# Side-chain replacements in an antibody Fv against a bacterial dehydrogenase

The target, from a bacterial 3-hydroxyacyl-CoA dehydrogenase family protein: IPVRKEKAGYVLDSLLVPLLNAAADLAAGGYAEPEDVDKVWRIATGAPMGPFQIYDIIRLNTPYNILSHGDEHAQSLAAWLKENYIDKGRLGIASGEGFYSYKPSAD

The starting antibody Fv: VH: EVQLQQSGTVLARPGASVKMSCEASGYTFTGHSIHWLKKRPGQGLEWIGTIDPYDGDTSYNQRFKGKAKLTAVTSTSTAYMELSSLTNEDSAVYYCTRAILIVPWFEFIDYWGQGTTLTVSS VL: DIQMTQTTSSLSASLGDRVTISCRASQDIEYQLTWYQQKPDGTVKLLIYYSVIRASGVPSRFSGSGSGTDYSLTISNLEQEDVANYFCQQNYNLPWTFGGGTKLEIK

This is the structural model for those sequences.
Amino acid sequence: IPVRKEKAGYVLDSLLVPLLNAAADLAAGGYAEPEDVDKVWRIATGAPMGPFQIYDIIRLNTPYNILSHGDEHAQSLAAWLKENYIDKGRLGIASGEGFYSYKPSAD
Amino acid sequence: EVQLQQSGTVLARPGASVKMSCEASGYTFTGHSIHWLKKRPGQGLEWIGTIDPYDGDTSYNQRFKGKAKLTAVTSTSTAYMELSSLTNEDSAVYYCTRAILIVPWFEFIDYWGQGTTLTVSS
Amino acid sequence: DIQMTQTTSSLSASLGDRVTISCRASQDIEYQLTWYQQKPDGTVKLLIYYSVIRASGVPSRFSGSGSGTDYSLTISNLEQEDVANYFCQQNYNLPWTFGGGTKLEIK
């Protein structure tokens, strides 16, 4: 395991969870669609992925489990994830769909 | 625009050492790890190791420990690889690459240098 | 080390064809597979990462699929510019390891 991965992993975990929660708040609150949040994030920061793309890599069950054991607001976000994605089998890349679809397309 | 400009072709004798460079531009050099790869004709690519330019931390493939030494100079946004005690087996094309860390367990290469050819002959 | 195998070393196809290039890992790599394109001039480009995600600027006719130990790159509507060597890489464990490549030619 690269030393950078272990060190960066601690820093990323400390920042990534708040980022993902904030993104979910925007979508759950109806302020923006997941795709638009990701686009703004990529453009504004130059990052290769936005937060909802990251949700799909880490699988939605992980943030759901964390949020479901949090305070009342966190639990409302957990319910939003569960009702709109998880219960529909949209768990991320491994399930073929999450916030995005990962099926081949004809162009 | 991200670019990794590698130093030119090297001709070297067995037993010598060589230091090749990889100059980065178009991004924040200290924000991304650099990975070095070896390609010999008729063989697949081999991972040599990686350096985090922010603090100089390195990790090496066990097969290249003592052979390769990775360094970085942040003021010039340049990564270096030194190969020592050269033999004919070190004749190859060497690539520097930039990687992106997305989550703690997932890192991937998104940009490649053009490669540096090393020929070791007597 | 994880061994990556591309059993097909070369492939010949016609313009407009659909081709599939296979890559097998010696163990489960949990979708952490990357596809690269190396043009005849030697330049290497990222095509697909995390087995299914197209890199920015990659045409939608390129798609990735697979899970566990078996992964594939599919190129639809083959074009002359697709003449290249295609190789896979696992990102699951260090040392990173690469497939031997599959050279695609247009007949």
């Amino acid at each position: 395991i690269p030393v950078r991965k272990e060190k960066a992993g601690y820093v990323l975990d400390s920042l990534l969870v708040p980022l993902l929660n904030a993104a979910a708040d925007l979508a759950a609150g109806g302020y923006a669609e997941p795709e638009d949040v990701d686009k703004v994030w990529r453009i504004a920061t130059g990052a290769p992925m936005g937060p909802f793309q990251i949700y799909d890599i880490i699988r939605l069950n992980t943030p759901y489990n964390i949020l479901s054991h949090g305070d009342e607001h966190a639990q409302s976000l957990a319910a939003w994830l569960k009702e709109n994605y998880i219960d529909k089998g949209r768990l991320g890349i491994a399930s073929g769909e999450g916030f995005y679809s990962y099926k081949p397309s004809a162009d | 625009e991200v670019q990794l400009q590698q130093s030119g072709t090297v001709l070297a004798r067995p037993g010598a050492s060589v230091k090749m460079s990889c100059e980065a531009s178009g991004y924040t050099f200290t924000g991304h790890s650099i990975h070095w790869l070896k390609k010999r004709p008729g063989q697949g690519l081999e991972w040599i190791g990686t350096i985090d330019p922010y603090d100089g931390d390195t990790s090496y493939n066990q097969r290249f420990k003592g052979k390769a030494k990775l360094t970085a100079v942040t003021s010039t946004s340049t990564a270096y690889m030194e190969l020592s005690s050269l033999t004919n087996e070190d004749s190859a094309v060497y690539y520097c690459t930039r990687a992106i860390l997305i989550v703690p367990w997932f890192e991937f290469i998104d940009y490649w240098g053009q490669g540096t050819t090393l020929t070791v002959s007597s | 080390d994880i061994q990556m195998t591309q059993t097909t070393s070369s492939l010949s196809a016609s313009l407009g064809d659909r081709v599939t290039i296979s890559c097998r890992a010696s163990q489960d790599i949990e979708y952490q597979l990357t596809w690269y394109q190396q043009k005849p001039d030697g330049t290497v480009k990222l095509l697909i990462y995390y087995s299914v995600i197209r890199a920015s600027g990659v045409p939608s006719r390129f798609s990735g699929s697979g899970s566990g130990t078996d992964y594939s790159l599919t190129i639809s509507n083959l074009e002359q510019e697709d003449v290249a060597n295609y190789f896979c890489q696992q990102n699951y464990n260090l040392p990173w390891t690469f497939g031997g490549g599959t050279k695609l030619e247009i007949k």

The starting site is largely hydrophobic. In heavy CDR-H3, Ile100 and Ile102 meet target loop residues Pro48 and Met49, while Trp105 and Phe106 rest on the helix bearing Ile57. Light Tyr31, Tyr50, Val52 and Ile53 together cover target Ile57, Ile93, Ala94 and Tyr102.

All structures and binding outcomes here are computed, not measured. Each variant is compared with the parent sequence, the best design up to that point. Numbering is sequential along each chain; antibody residues are labelled heavy or light, and all others belong to the target.

## Heavy Asp52Glu/Ile102Trp

Heavy Asp52, in CDR-H2, has no stable contact, while heavy Ile102 lies against target Met49. The variant comes out behind in the prediction. No reliable binding geometry emerges, so the contacts cannot explain the loss, although tryptophan may be too bulky beside Met49.

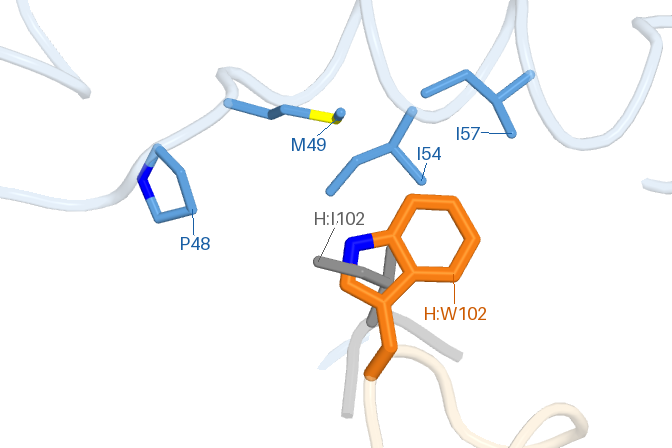
Heavy Ile102Trp near target Pro48, Met49, Ile54 and Ile57, with the old side chain gray, the new one orange and target residues blue. Here and below, any dashes link polar atoms that lie close in one sampled model; the text follows the consensus of the predictions, so the two can differ.

## Heavy Leu101Ala and light Tyr31Arg

Heavy Leu101 grazes target Leu12, and light Tyr31, in CDR-L1, rests on Ala94. This pair is inferior by the score, and its placement on the target is uncertain. Trimming one nonpolar side chain and charging another position may weaken hydrophobic contact, but the two effects cannot be separated.

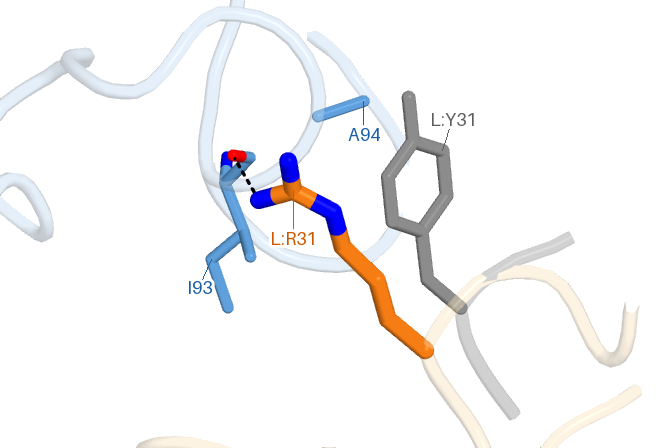
Light Tyr31Arg beside target Ile93 and Ala94.

## Heavy Thr50Asp/Asp52Glu

Neither of these CDR-H2 residues holds a steady contact in the parent sequence. The variant comes out far ahead in the prediction and becomes the parent sequence.

Heavy Asp50 forms a salt bridge with target Arg4, and heavy Glu52 lies along Arg4 and pairs with both it and Lys5. Heavy Asp57 also gains contact with Arg4, and heavy Glu107 pairs with Lys5. An acidic cluster appears to capture the target's basic N-terminal loop, with the longer glutamate plausibly supplying reach.

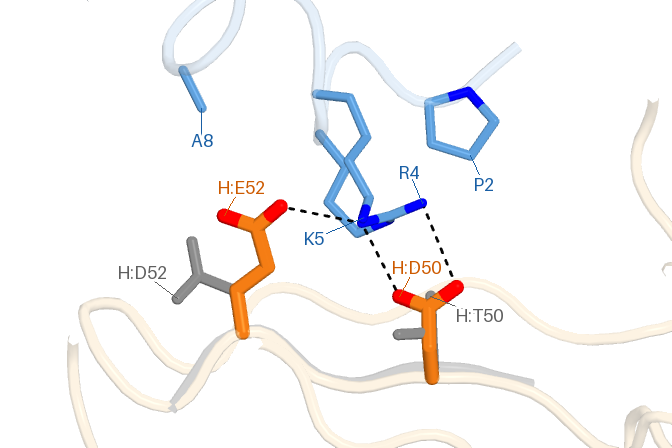
Heavy Thr50Asp/Asp52Glu with target Pro2, Arg4, Lys5 and Ala8.

## Heavy Asp50Thr/Ile100Thr

Heavy Asp50 pairs with target Arg4, and heavy Ile100 sits against Pro48. Replacing both with threonine is predicted to be damaging. Heavy Thr50 loses the salt bridge, though heavy Asp55 picks one up with Arg4, and heavy Thr100 still meets Pro48. The cost could come from the lost charge, from a smaller and more polar partner for the proline, or from both.

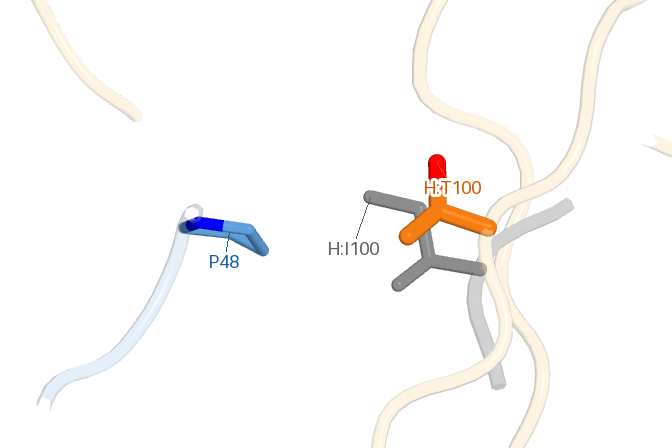
Heavy Ile100Thr next to target Pro48.

## Heavy Glu52Trp and light Tyr50Arg

Heavy Glu52 bridges target Arg4 and Lys5, while light Tyr50, in CDR-L2, covers Ile57 and Ile93. By the score, the variant is greatly inferior, and no dependable complex is modelled. Removing an acid from a basic patch and placing a charge against isoleucines are both plausible causes.

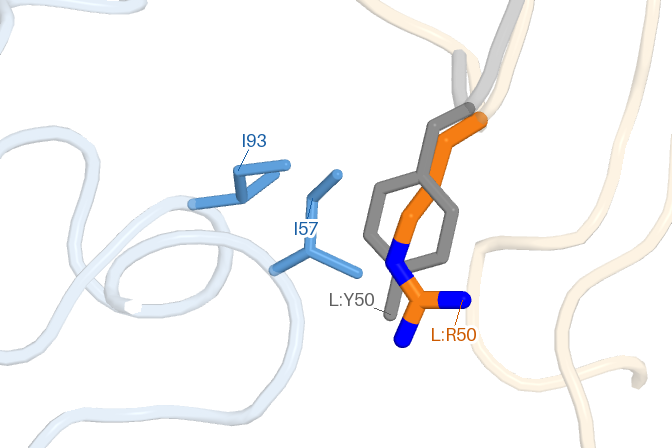
Light Tyr50Arg with target Ile57 and Ile93.

## Heavy Ser59Trp/Pro104Thr

Heavy Ser59, in CDR-H2, only brushes target Arg4; heavy Pro104, in CDR-H3, lies against Gly9 and Asp13. The prediction puts this variant behind. Heavy Trp59 reaches Lys5, and heavy Asp50 gains a salt bridge to that lysine, but heavy Thr104 keeps only Gly9. A branched side chain may fit poorly against this helix.

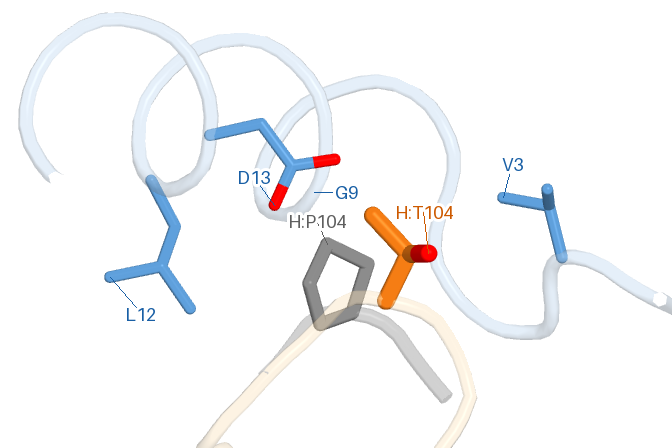
Heavy Pro104Thr near target Gly9, Leu12 and Asp13.

## Heavy Asp50Glu and light Tyr31Leu

Heavy Asp50 is paired with target Arg4, and light Tyr31 contacts Ala94. These replacements are predicted to be tolerated, with no clear gain, so the parent sequence stays. Heavy Glu50 pairs with Lys5 instead, light Leu31 touches Ile93 as well as Ala94, and heavy Ile102 loses Ile54. Both positions seem to accept substitutes that preserve their acidic or nonpolar character.

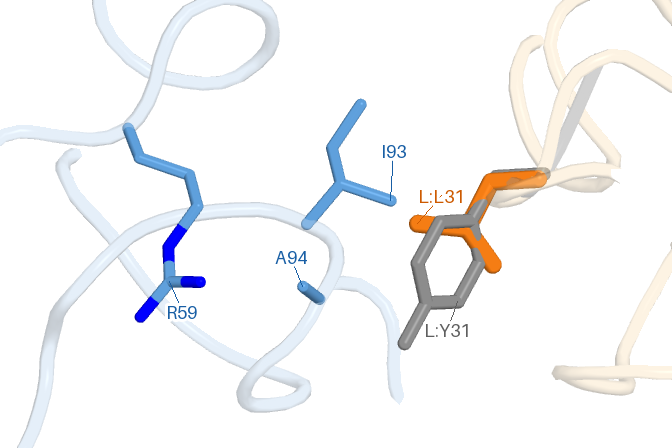
Light Tyr31Leu near target Arg59, Ile93 and Ala94.

## Heavy Ile102Met and light Tyr50Lys

Heavy Ile102 contacts target Met49 and Ile54, and light Tyr50 spans Ile57 and Ile93. The variant falls far behind in the prediction and has no trustworthy docked structure. Methionine remains hydrophobic, so the lysine facing nonpolar residues is the likelier culprit, though it is not tested alone.

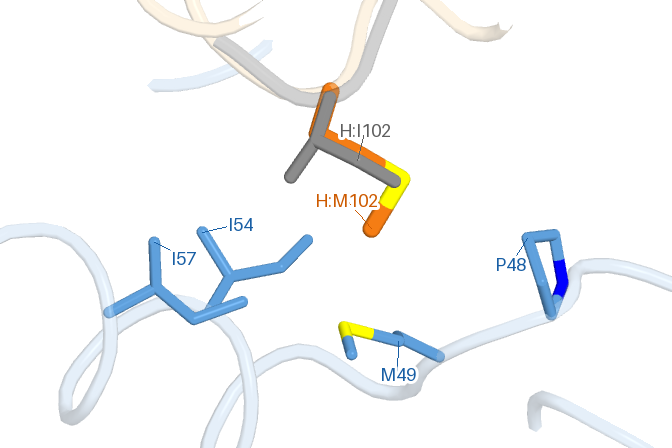
Heavy Ile102Met among target Pro48, Met49, Ile54 and Ile57.

## Heavy Tyr54Phe and light Glu30Asp

Heavy Tyr54, in CDR-H2, and light Glu30, in CDR-L1, both lack persistent target contacts. The combination is predicted to be advantageous and is carried forward.

Heavy Phe54 now lies against target Lys7, and light Asp30 forms a salt bridge with Arg59, while heavy Ile102 loses Ile54. The ring may suit the lysine's aliphatic stem, and the shorter acid may place its charge better. Either could account for the gain.

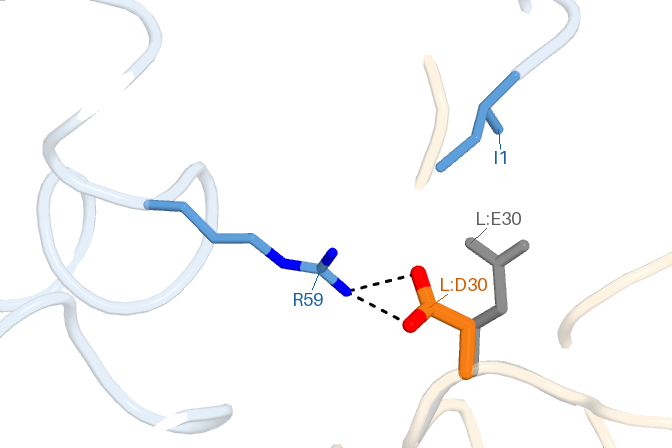
Light Glu30Asp with target Ile1 and Arg59.

## Heavy Val103Leu and light Tyr49Arg

Heavy Val103 touches target Ile58, and light Tyr49, a framework residue, rests on Met49. The variant comes out level in the prediction and is not retained. Heavy Leu103 adds Ile57, while light Arg49 keeps Met49 and hydrogen-bonds to the Pro48 backbone. Heavy Ile102 trades Met49 for Pro48 and Ile54, suggesting that the packing rearranges without improving overall.

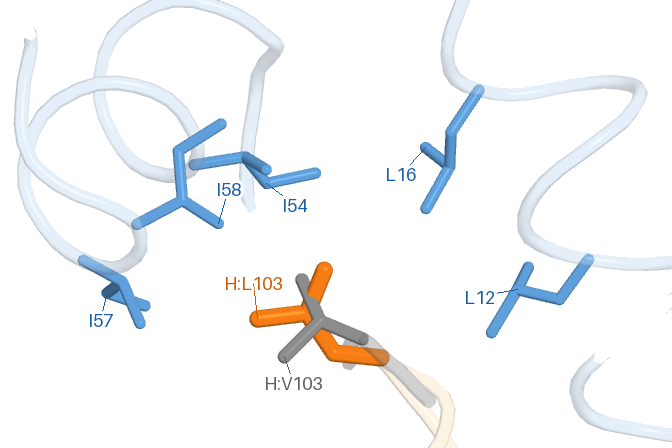
Heavy Val103Leu near target Leu16, Ile54, Ile57 and Ile58.

## Heavy Glu107Asp and light Tyr49Arg

Heavy Glu107, in CDR-H3, pairs with target Arg4 and Lys5, and light Tyr49 contacts Met49. The score is essentially unchanged, leaving the parent sequence in place. The shorter heavy Asp107 holds only Arg4. Light Arg49 again touches Met49 and bonds to the Pro48 backbone, and heavy Ile102 gains Pro48 and Ile54, which may offset the lost salt bridge.

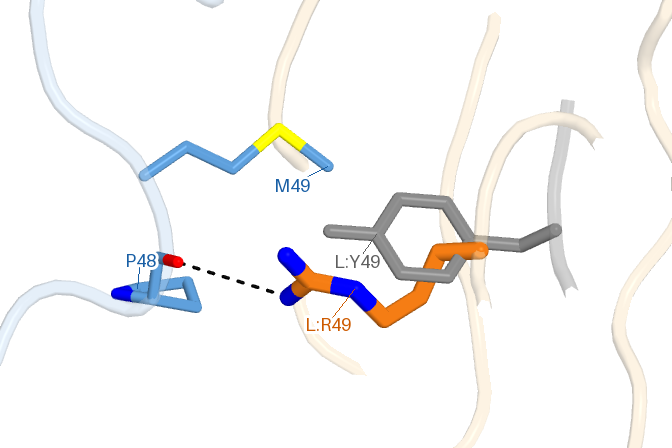
Light Tyr49Arg beside target Pro48 and Met49.

## Heavy Leu101Arg and light Tyr31His

Heavy Leu101 now lies among target Lys5, Ala8 and Leu12. Light Tyr31 touches Ala94 and hydrogen-bonds to its backbone. The pair is predicted to be tolerated but brings no advance and is set aside. Heavy Arg101 retains Lys5 and Leu12, perhaps because its aliphatic stem stands in for leucine. Light His31 loses the hydrogen bond but contacts both Ile93 and Ala94.

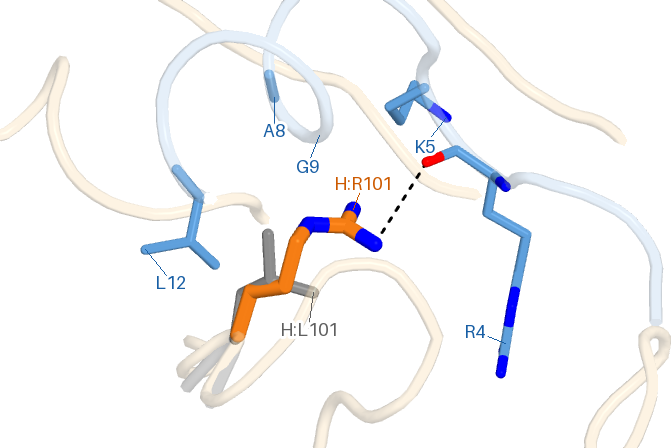
Heavy Leu101Arg near target Lys5, Ala8 and Leu12.

## Heavy Phe54Leu/Pro104Val

Heavy Phe54 rests on target Lys7. Heavy Pro104 meets Gly9 and Asp13 and shares a backbone hydrogen bond with Arg4. The variant is inferior by the score. Heavy Leu54 has no steady partner, heavy Val104 keeps only Gly9, and heavy Leu101 loses Ala8. Valine, like threonine, branches near the backbone and may fit badly here, but losing the Lys7 contact could matter too.

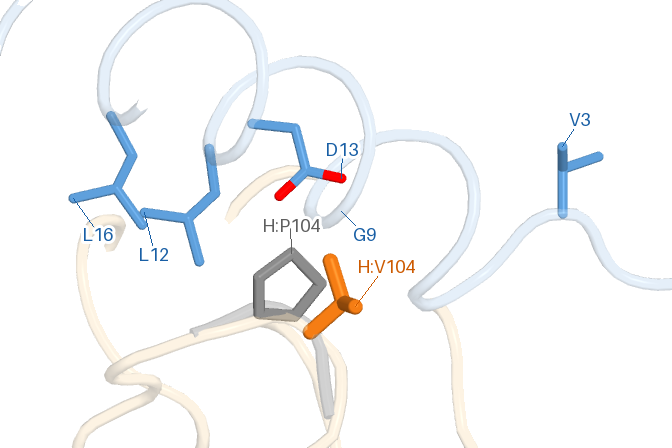
Heavy Pro104Val near target Gly9, Leu12 and Asp13.

## Light Tyr50Trp/Leu94Phe

Light Tyr50 covers target Ile57 and Ile93, while light Leu94, in CDR-L3, lies against Arg4. Enlarging both is predicted to be severely damaging. The new rings keep the same partners, but heavy Trp105 loses Ile57. Crowding by light Trp50 is one possibility, although the contacts do not explain so large a drop.

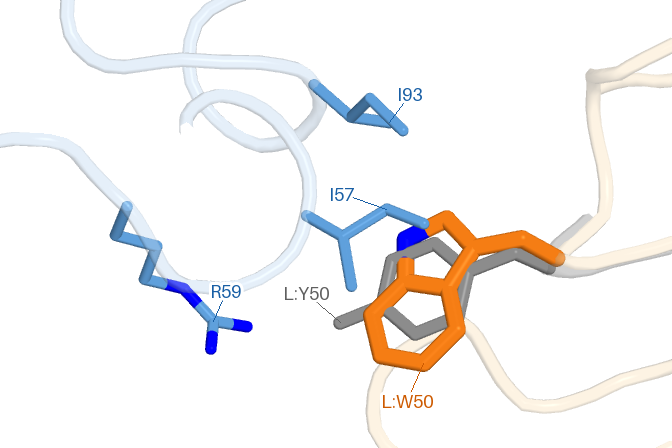
Light Tyr50Trp near target Ile57, Arg59 and Ile93.

## Heavy Asp50Thr/Pro104Ser

Heavy Asp50 pairs with target Arg4 and Lys5 in this parent sequence; heavy Pro104 contacts Gly9, Asp13 and the Arg4 backbone. The prediction shows no clear difference, and the variant is not adopted.

Heavy Thr50 loses the salt bridges, and heavy Val103 loses Ile58. Heavy Ser104 gives up the Arg4 bond but stays on Gly9 and hydrogen-bonds to Asp13, including through a backbone group. Serine offers a hydroxyl and an amide hydrogen that proline lacks, so its gains may balance the losses.

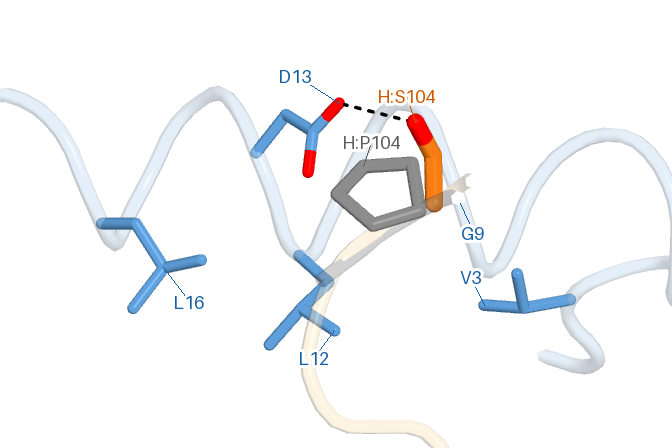
Heavy Pro104Ser near target Gly9, Leu12 and Asp13.

## Heavy Pro104Ser and light Tyr49Val

Heavy Pro104 starts with the same contacts to target Arg4, Gly9 and Asp13, and light Tyr49 rests on Met49. This variant is superior by the score and becomes the parent sequence.

Heavy Ser104 makes the Asp13 hydrogen bonds while keeping Gly9 and the backbone bond to Arg4. Light Val49 still touches Met49, heavy Phe108 joins it there, and heavy Ile102 regains Ile54. Serine may help now that heavy Asp50 is retained, and the smaller valine may allow closer packing; neither is isolated.

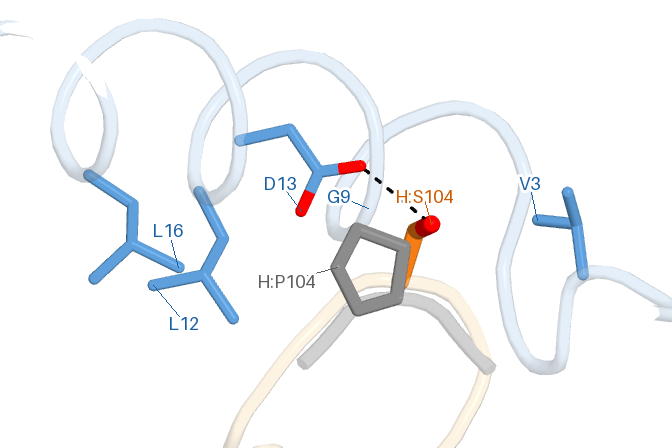
Heavy Pro104Ser with target Val3, Gly9, Asp13 and Leu16.

## Heavy Trp105Gly and light Tyr50His

Heavy Trp105 spans target Ile1, Ile57 and Ile58, and light Tyr50 covers Ile57 and Ile93. The variant comes out behind in the prediction. Heavy Gly105 has no stable contact, whereas light His50 keeps both partners. The antibody shifts, bringing heavy Phe106 onto Met49 and Ile57 and heavy Asp55 onto Pro2. These contacts apparently cannot make up for the missing indole, though histidine may also contribute to the loss.

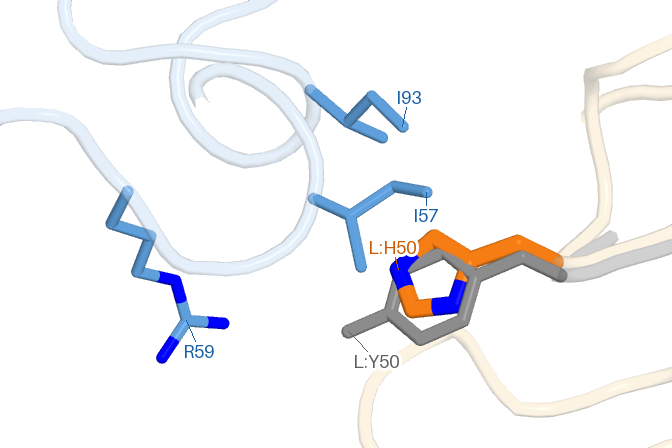
Light Tyr50His near target Ile57, Arg59 and Ile93.

## Heavy Ser104Arg and light Val49Asn

Heavy Ser104 sits on target Gly9 and hydrogen-bonds to Arg4 and Asp13; light Val49 touches Met49. The replacements are predicted to be damaging. Heavy Arg104 forms a salt bridge with Asp13 but loses the Arg4 backbone bond, light Asn49 only skims Met49, and heavy Trp105 loses Ile1. The new ion pair probably does not repay the poorer fit.

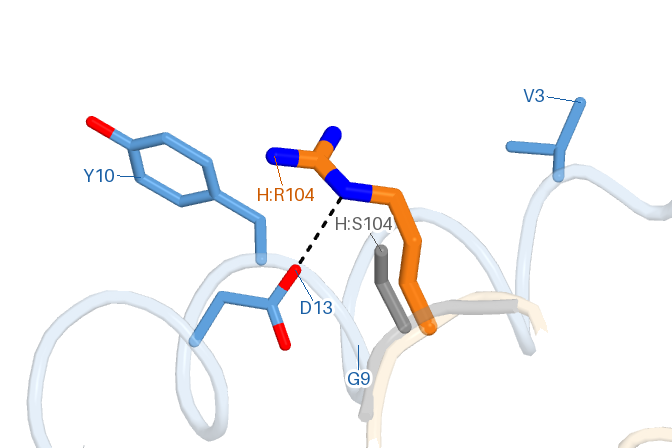
Heavy Ser104Arg near target Val3, Gly9, Tyr10 and Asp13.

## The resulting design

The best design carries heavy Thr50Asp/Asp52Glu/Tyr54Phe/Pro104Ser and light Glu30Asp/Tyr49Val. It comes out far ahead of the start in the prediction, with a confidently modelled interface.

Its sequence: VH: EVQLQQSGTVLARPGASVKMSCEASGYTFTGHSIHWLKKRPGQGLEWIGDIEPFDGDTSYNQRFKGKAKLTAVTSTSTAYMELSSLTNEDSAVYYCTRAILIVSWFEFIDYWGQGTTLTVSS VL: DIQMTQTTSSLSASLGDRVTISCRASQDIDYQLTWYQQKPDGTVKLLIVYSVIRASGVPSRFSGSGSGTDYSLTISNLEQEDVANYFCQQNYNLPWTFGGGTKLEIK

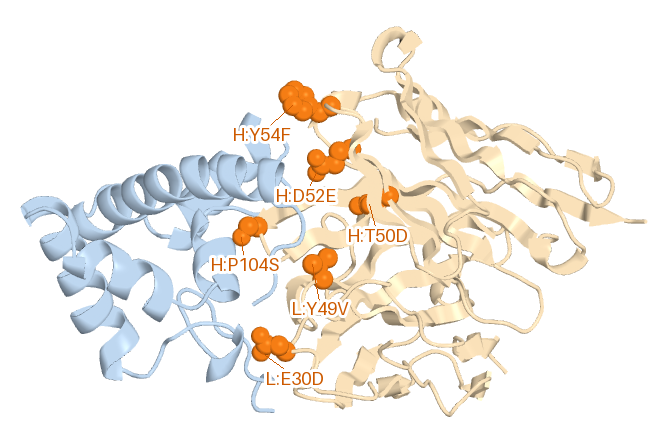
The final complex, with the target pale blue, the antibody pale orange and side chains that differ from the start as orange spheres.

## What the target wants from a binder

The predictions favor acidic side chains facing the target's basic residues. In the final model, heavy Asp50 pairs with Lys5, heavy Glu107 with Arg4 and light Asp30 with Arg59. Heavy Glu52 and Phe54 arrive with predicted gains but show no steady contact in that model, so their roles are less certain.

Nonpolar side chains carry most of the remaining interface. Heavy Ile100, Ile102 and Phe108 and light Val49 cover target Pro48 and Met49, while heavy Leu101 and Val103 meet Leu12 and Leu16, respectively. Heavy Trp105 and light Tyr31, Tyr50, Val52 and Ile53 cover the surface around Ile57 and Ile93. At heavy 104, the predictions favor a small serine that can hydrogen-bond to Asp13.

They disfavor variants with threonine, valine or arginine at heavy 104, or without heavy Trp105 or Ile102. Every variant that replaces light Tyr50 also falls behind, most sharply with arginine, lysine or tryptophan. Because all replacements come in pairs, these preferences remain inferences about the individual positions.